The target is the acyl carrier protein from Algoriphagus: MNDFSKLRKAVGVFQLYGISLIGNQKKKNLFKDLQMDPVFINGLIFELELALQVEVENEIPLERISPILLIAKFLKNELLASWR

The starting design is a 66-residue minibinder with three helices: MASRRARASSPSAAEVAALRQSLMSDRRRERREAGGNGRTQRLFDNLLDLIKDIVEFLEKEAEEEQ

The site on the target is mostly helical. It combines hydrophobic residues, including F4, L7, V11, I68, I71, A72, L79, L80 and W83, with polar and charged ones such as N2, D3, R8, K26 and K76. All structures and binding outcomes here are computed predictions, and none comes from an experiment. Each step edits the running best, initially the starting design.

Step 1 tries A6T/D26A/R27K. The starting design has no reliable placement on the target, so the old residues have no assignable contacts. As long as these edits are included, the binder is predicted to track the running best closely. Its placement stays uncertain, and the edits are dropped.

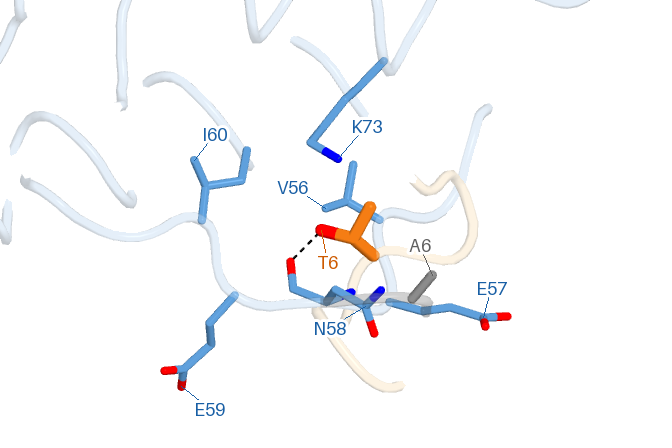
A6T near target E57, N58 and K73, with the old binder overlaid on the new pose, the old side chain gray, the new one orange and target residues blue. These views use one predicted model apiece and draw its polar contacts as dashes; the text goes by what most predictions agree on, which may be fewer bonds.

Step 2 tries P11F/I54E/E61S, again with no known contacts to start from. With these in place, the modelled binder appears to underperform the running best. No dependable pose emerges to explain why.

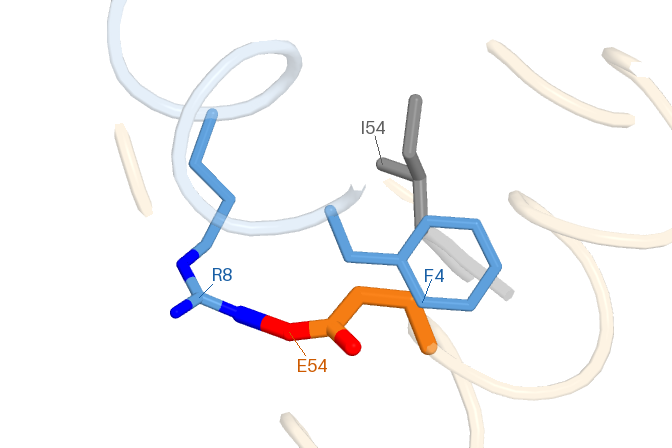
I54E near target F4 and R8, with the old binder overlaid on the new pose.

Step 3 tries N46I/I54D, both in the still unplaced helix 3. In complex with the target, this variant is predicted to reduce affinity. It also fails to settle. Steps 2 and 3 both put an acid at binder position 54, hinting that negative charge is unwelcome there.

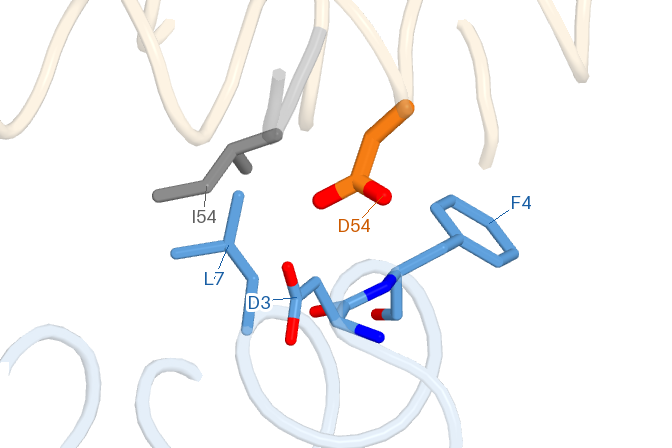
I54D near target D3, F4 and L7, with the old binder overlaid on the new pose.

Step 4 tries L47Y/I54V, replacing two helix 3 residues without defined partners. Predicted binding strength seems far higher than for the running best, and both edits carry forward. Y47 lies against target F4, R8 and V11, while V54 meets target I71 and A72. A broad ring and a compact aliphatic group plausibly seat the helix at two points, though their contributions cannot be separated.

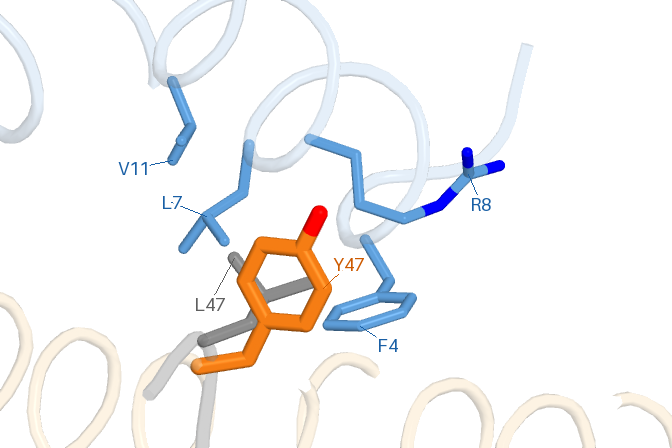
L47Y with target F4, L7, R8 and V11.

Step 5 tries P11L/R27A/D49E/E65A. Loop residue P11 rests on target K76 and L79, R27 meets target F4, D49 grazes target K26, and E65 has no steady partner. If these are introduced, the predicted verdict for binding is improvement, and all four carry forward. L11 meets target K76 and L80, A27 stays on target F4, and A65 remains free. E49 forms a salt bridge with target K26, probably because of its extra reach, which may account for part of the gain.

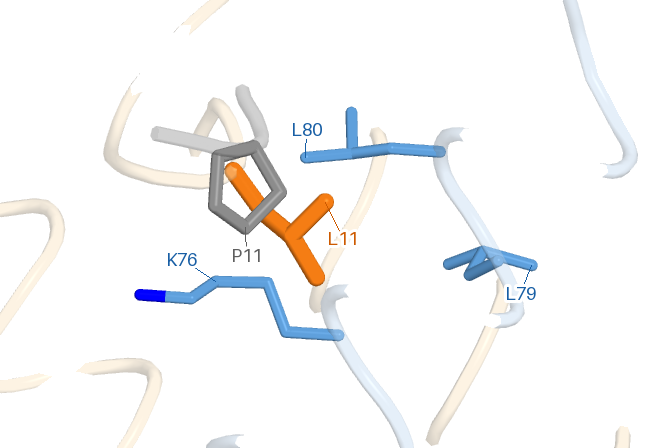
P11L with target K76, L79 and L80.

Step 6 tries S9G/S10V/R20E/D26N. S9 makes a backbone hydrogen bond to target K76, which S10 brushes. R20 is free, and D26 touches target N2 and F4. As long as these are included, binding is expected to stay close to the running best, which is retained. N26 gains a hydrogen bond to target D3 while G9 loses the one to target K76, possibly an even trade.

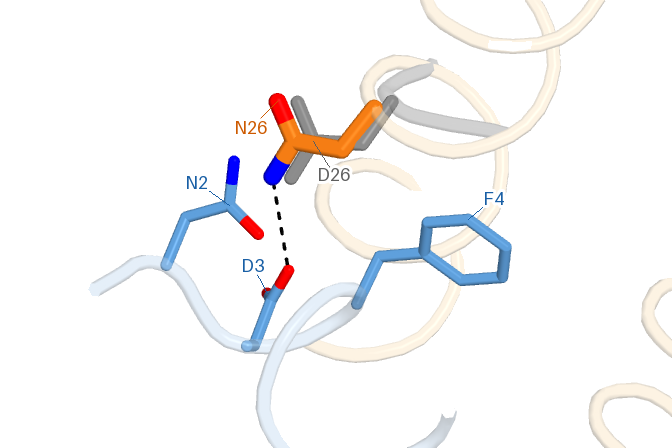
D26N with target N2, D3 and F4.

Step 7 tries L11F/I51L. L11 contacts target K76 and L80, and I51 contacts target F4 and L7. With both in place, the modelled binder appears to fall far below the running best. F11 adds target L79, but L51 only skims target L7. Leucine branches farther from the backbone than isoleucine and may fit this spot poorly, although the bulkier F11 could share the blame.

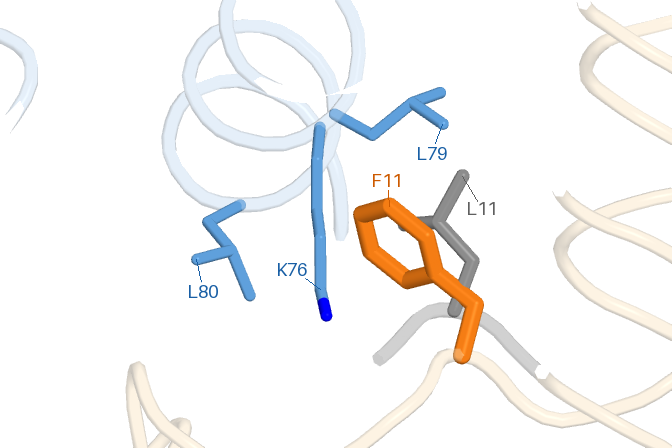
L11F with target K76, L79 and L80.

Step 8 tries A27V/R29M/I51L. A27 sits against target F4, R29 grazes target N2, and I51 meets target F4 and L7. For the bound complex, this is computed to be an affinity-reducing change. V27 keeps its partner, M29 has none, and L51 again withdraws from target F4. The repeat suggests that shape matters at binder position 51.

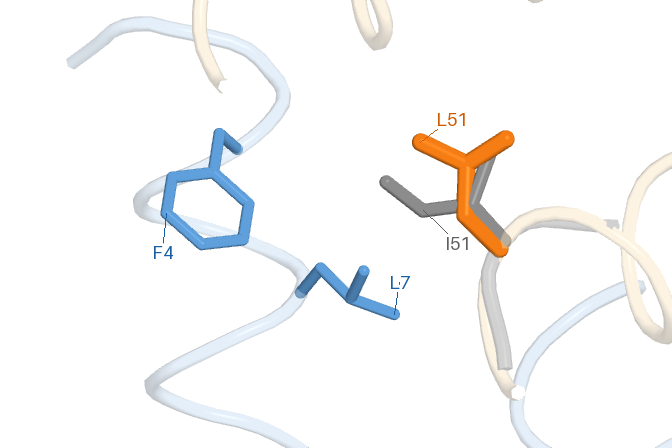
I51L with target F4 and L7.

Step 9 tries R7M/L19V/E49Q/D53G. R7 brushes target R84, L19 touches target D3 and L79, and both acids pair with target K26, with D53 also against target I68. Predicted binding strength seems far lower than for the running best. M7 reaches target K73 and K76, but V19 loses target D3 and both salt bridges vanish. Stripping the lysine of its counter-charges is a likely cost, and glycine may also loosen helix 3.

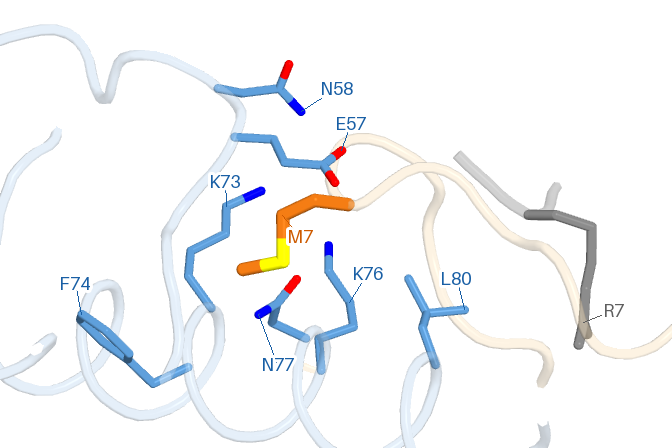
R7M near target K73 and K76, with the old binder overlaid on the new pose.

Step 10 tries A8L/S10F/D53L. A8 and S10 lightly touch target R84 and K76 respectively, and D53 pairs with target K26. If these are introduced, the expected result is impaired binding. L8 and F10 make only glancing contacts. L53 lies against target K26, K27 and I68 but cannot form a salt bridge, and E49 loses its own. Nonpolar contact seems a poor substitute for charge here.

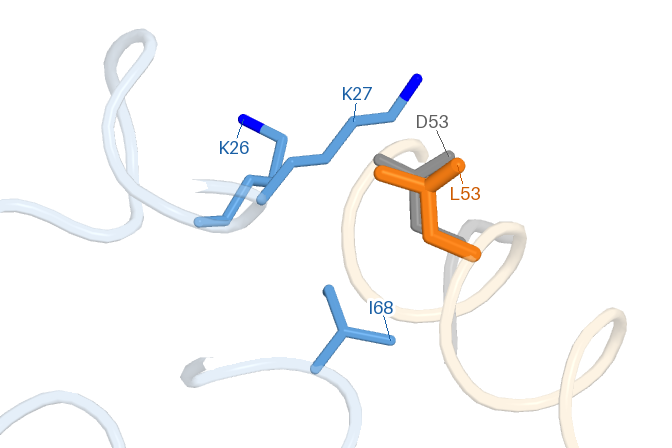
D53L with target K26, K27 and I68.

Step 11 tries L19K/Y47F/V54M. L19 touches target D3 and L79, Y47 covers target F4, R8 and V11, and V54 meets target I71 and A72. As long as these are included, the binder is predicted to underperform the running best by a wide margin. K19 gains a salt bridge to target D3, F47 keeps the same partners, and M54 adds target L75, while E49 loses its bridge. The longer methionine may displace helix 3, or the tyrosine hydroxyl may matter, but the contacts do not settle it.

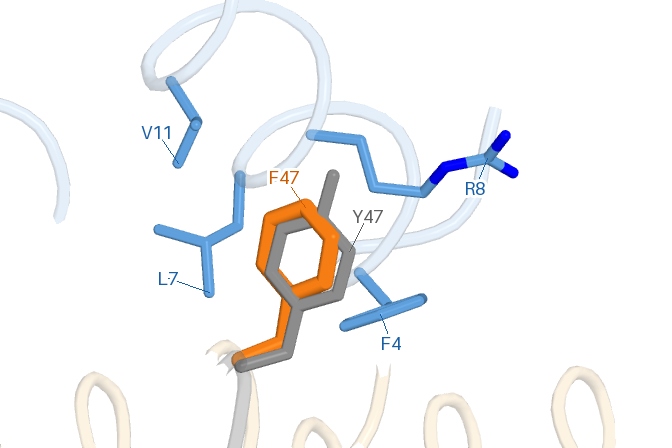
Y47F with target F4, L7, R8 and V11.

Step 12 tries S10A/L19F/L58V/E61Q. L19 spans target D3 and L79. The others surround target K76: S10 grazes it, L58 leans on it and E61 forms a salt bridge with it. With these in place, the modelled binder appears weaker than the running best. F19 shifts to target L75, V58 holds only target A72, and A10 and Q61 have no steady partners. Releasing that lysine probably contributes.

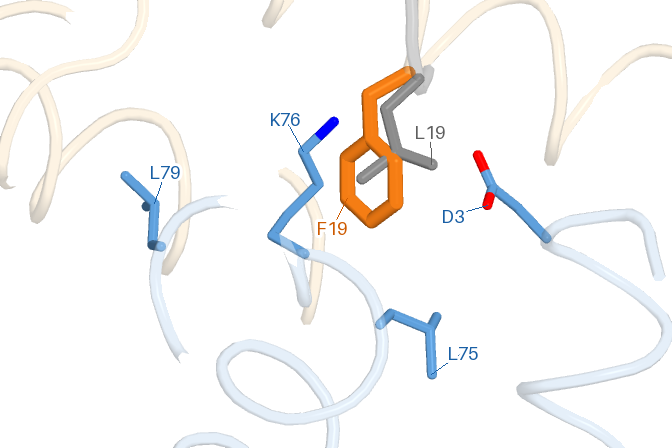
L19F with target D3, L75, K76 and L79.

Step 13 tries E15M/L19T/E49D. E15 lies on target W83, L19 on target D3 and L79, and E49 pairs with target K26. In the complex, this variant is predicted to lower affinity. M15 adds target L79 and L80, D49 keeps the bridge, and T19 trades target D3 for target L75. Binder S22 also loses its hydrogen bond to target D3, so a looser hold there may outweigh the added hydrophobic contact.

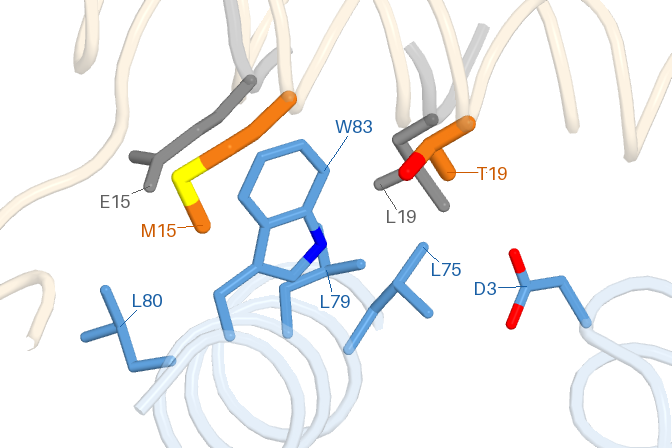
E15M/L19T with target D3, L75, L79, L80 and W83.

Step 14 tries R7H/E15I/F44Y/F57I. R7 skims target R84, E15 meets target W83, F44 meets target F4, and F57 covers target I68, L69 and A72. Computed binding strength seems level with the running best, so the edits are dropped. H7 is free and the other three keep their partners, suggesting some tolerance at these positions.

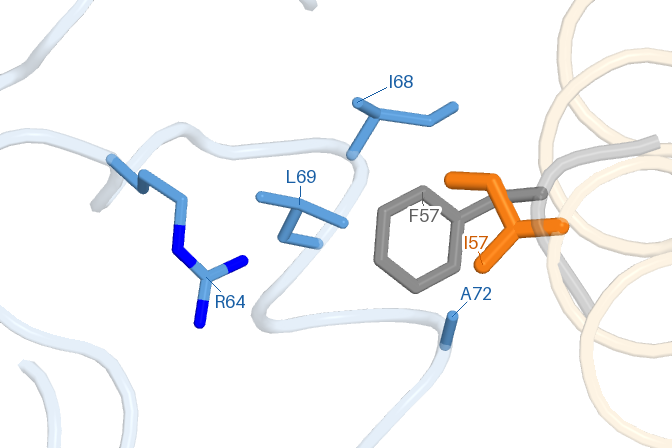
F57I with target I68, L69 and A72.

Step 15 tries L50R/D53F/V54A. L50 nestles among target L7, K26 and I71, D53 pairs with target K26, and V54 meets target I71 and A72. If these are introduced, the predicted verdict is severely impaired binding. The binder no longer docks reliably. Plausibly, arginine brings positive charge into a hydrophobic patch beside a lysine, just as an acid is removed and alanine leaves a gap.

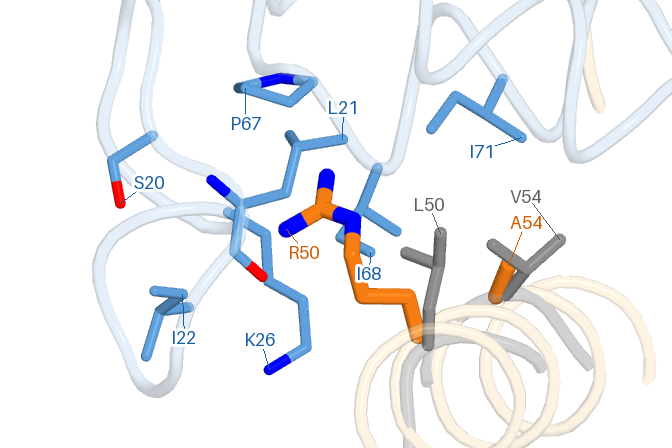
L50R/V54A near target K26, I68 and I71, with the variant overlaid on the earlier design's pose.

Step 16 tries R7G/L19R/Y47N/D53E. R7 grazes target R84, L19 touches target D3 and L79, Y47 covers target F4, R8 and V11, and D53 meets target K26 and I68. As long as these are included, the binder is expected to trail far behind the running best. G7 is free, R19 hydrogen-bonds to target N2 and the backbone of target L79, and E53 keeps the salt bridge. N47 scarcely reaches the target, making the lost ring a likely cause.

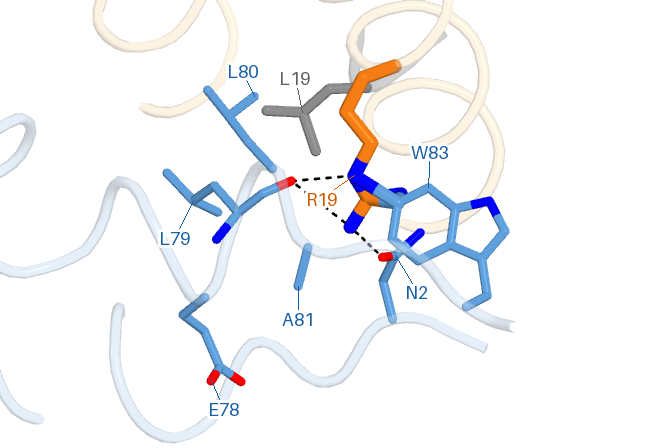
L19R near target N2, L79, L80 and W83, with the old binder overlaid on the new pose.

Step 17 tries S10V/E15Q/D26N. S10 brushes target K76, E15 rests on target W83, and D26 touches target N2 and F4. With these in place, the modelled binder appears to match the running best, which stands. V10 and Q15 keep their contacts. N26 again trades target F4 for a hydrogen bond to target D3, apparently with little net effect.

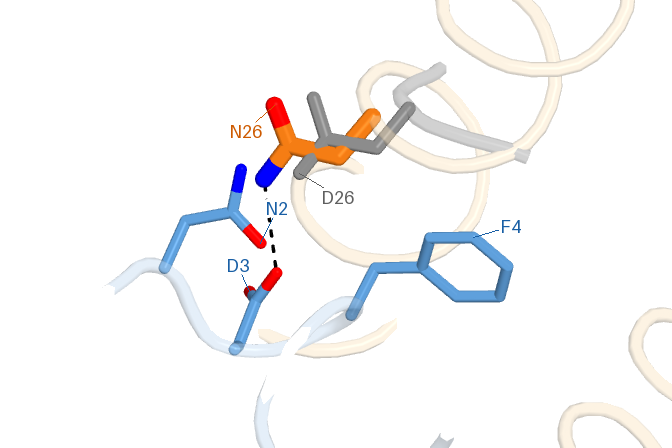
D26N with target N2, D3 and F4.

Step 18 tries R7E/A27L/D53L/E61Y. R7 skims target R84, A27 meets target F4, and D53 and E61 pair with target K26 and K76 respectively. For the complex, this is computed to be a strongly affinity-reducing change. L27 and L53 stay in contact, but E7 and Y61 have no steady partners. Losing a salt bridge at each lysine is the likeliest explanation.

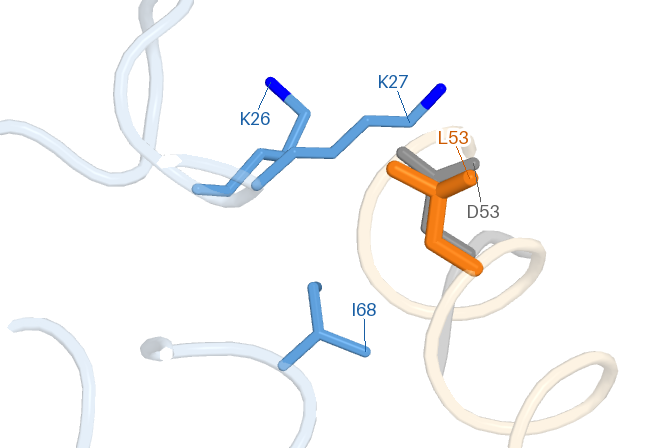
D53L with target K26, K27 and I68.

Step 19 tries D26N/E30D/F57H. D26 touches target N2 and F4, E30 touches target F4 and pairs with target R8, and F57 covers target I68, L69 and A72. Predicted binding strength seems higher than for the running best, and all three edits are kept. D30 and H57 retain their partners, N26 hydrogen-bonds to target D3, and binder L23 gains target F4. Removing an acid beside target D3 may help, but D26N also appears in two neutral variants, so the contacts do not fully explain the gain.

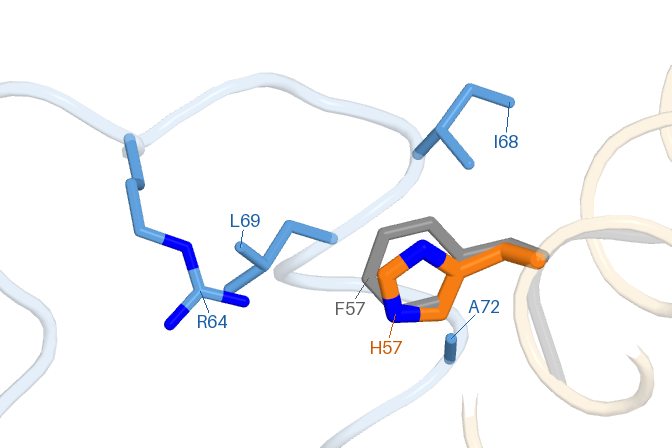
F57H with target I68, L69 and A72.

The best design overall carries P11L/D26N/R27A/E30D/L47Y/D49E/I54V/F57H/E65A. It has a confidently modelled interface and is predicted to bind far better than the start: MASRRARASSLSAAEVAALRQSLMSNARRDRREAGGNGRTQRLFDNYLELIKDVVEHLEKEAEEAQ

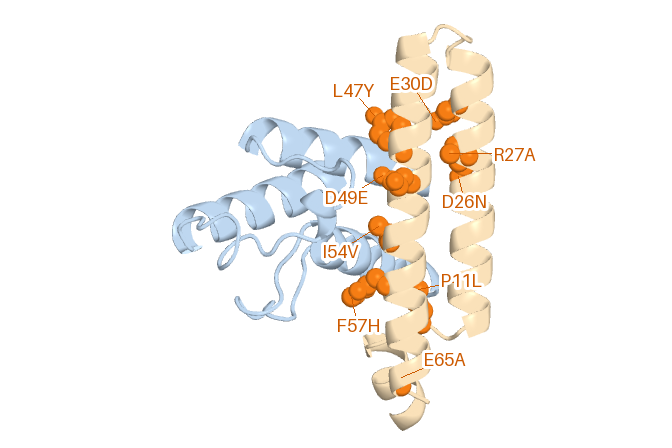
The final complex, with the target pale blue, the binder pale orange and side chains that differ from the start as orange spheres.

Against this target, the predictions favor a closely fitted hydrophobic face on helix 3. It has an aromatic Y47 over target F4, R8 and V11, L50 against target L7 and I71, a β-branched I51 on target F4, and a compact V54 at target I71 and A72. Binder L11 and L58 add nonpolar contact around target K76. Around this core they favor acids facing basic residues: E49 and D53 for target K26, E61 for target K76, and D30 for target R8. Neutral hydrogen-bond donors, S22 and N26, suit target D3, while binder positions 15 and 57 appear to accept several kinds of side chain.

The predictions disfavor removing the acids at binder positions 53 and 61, placing charge at 50 or 54, shrinking 47, or using leucine at 51. Every variant that replaces Y47, V54 or L19 also fares worse, even when it adds contacts. Because the edits always come in groups, each of these preferences is an inference from combinations.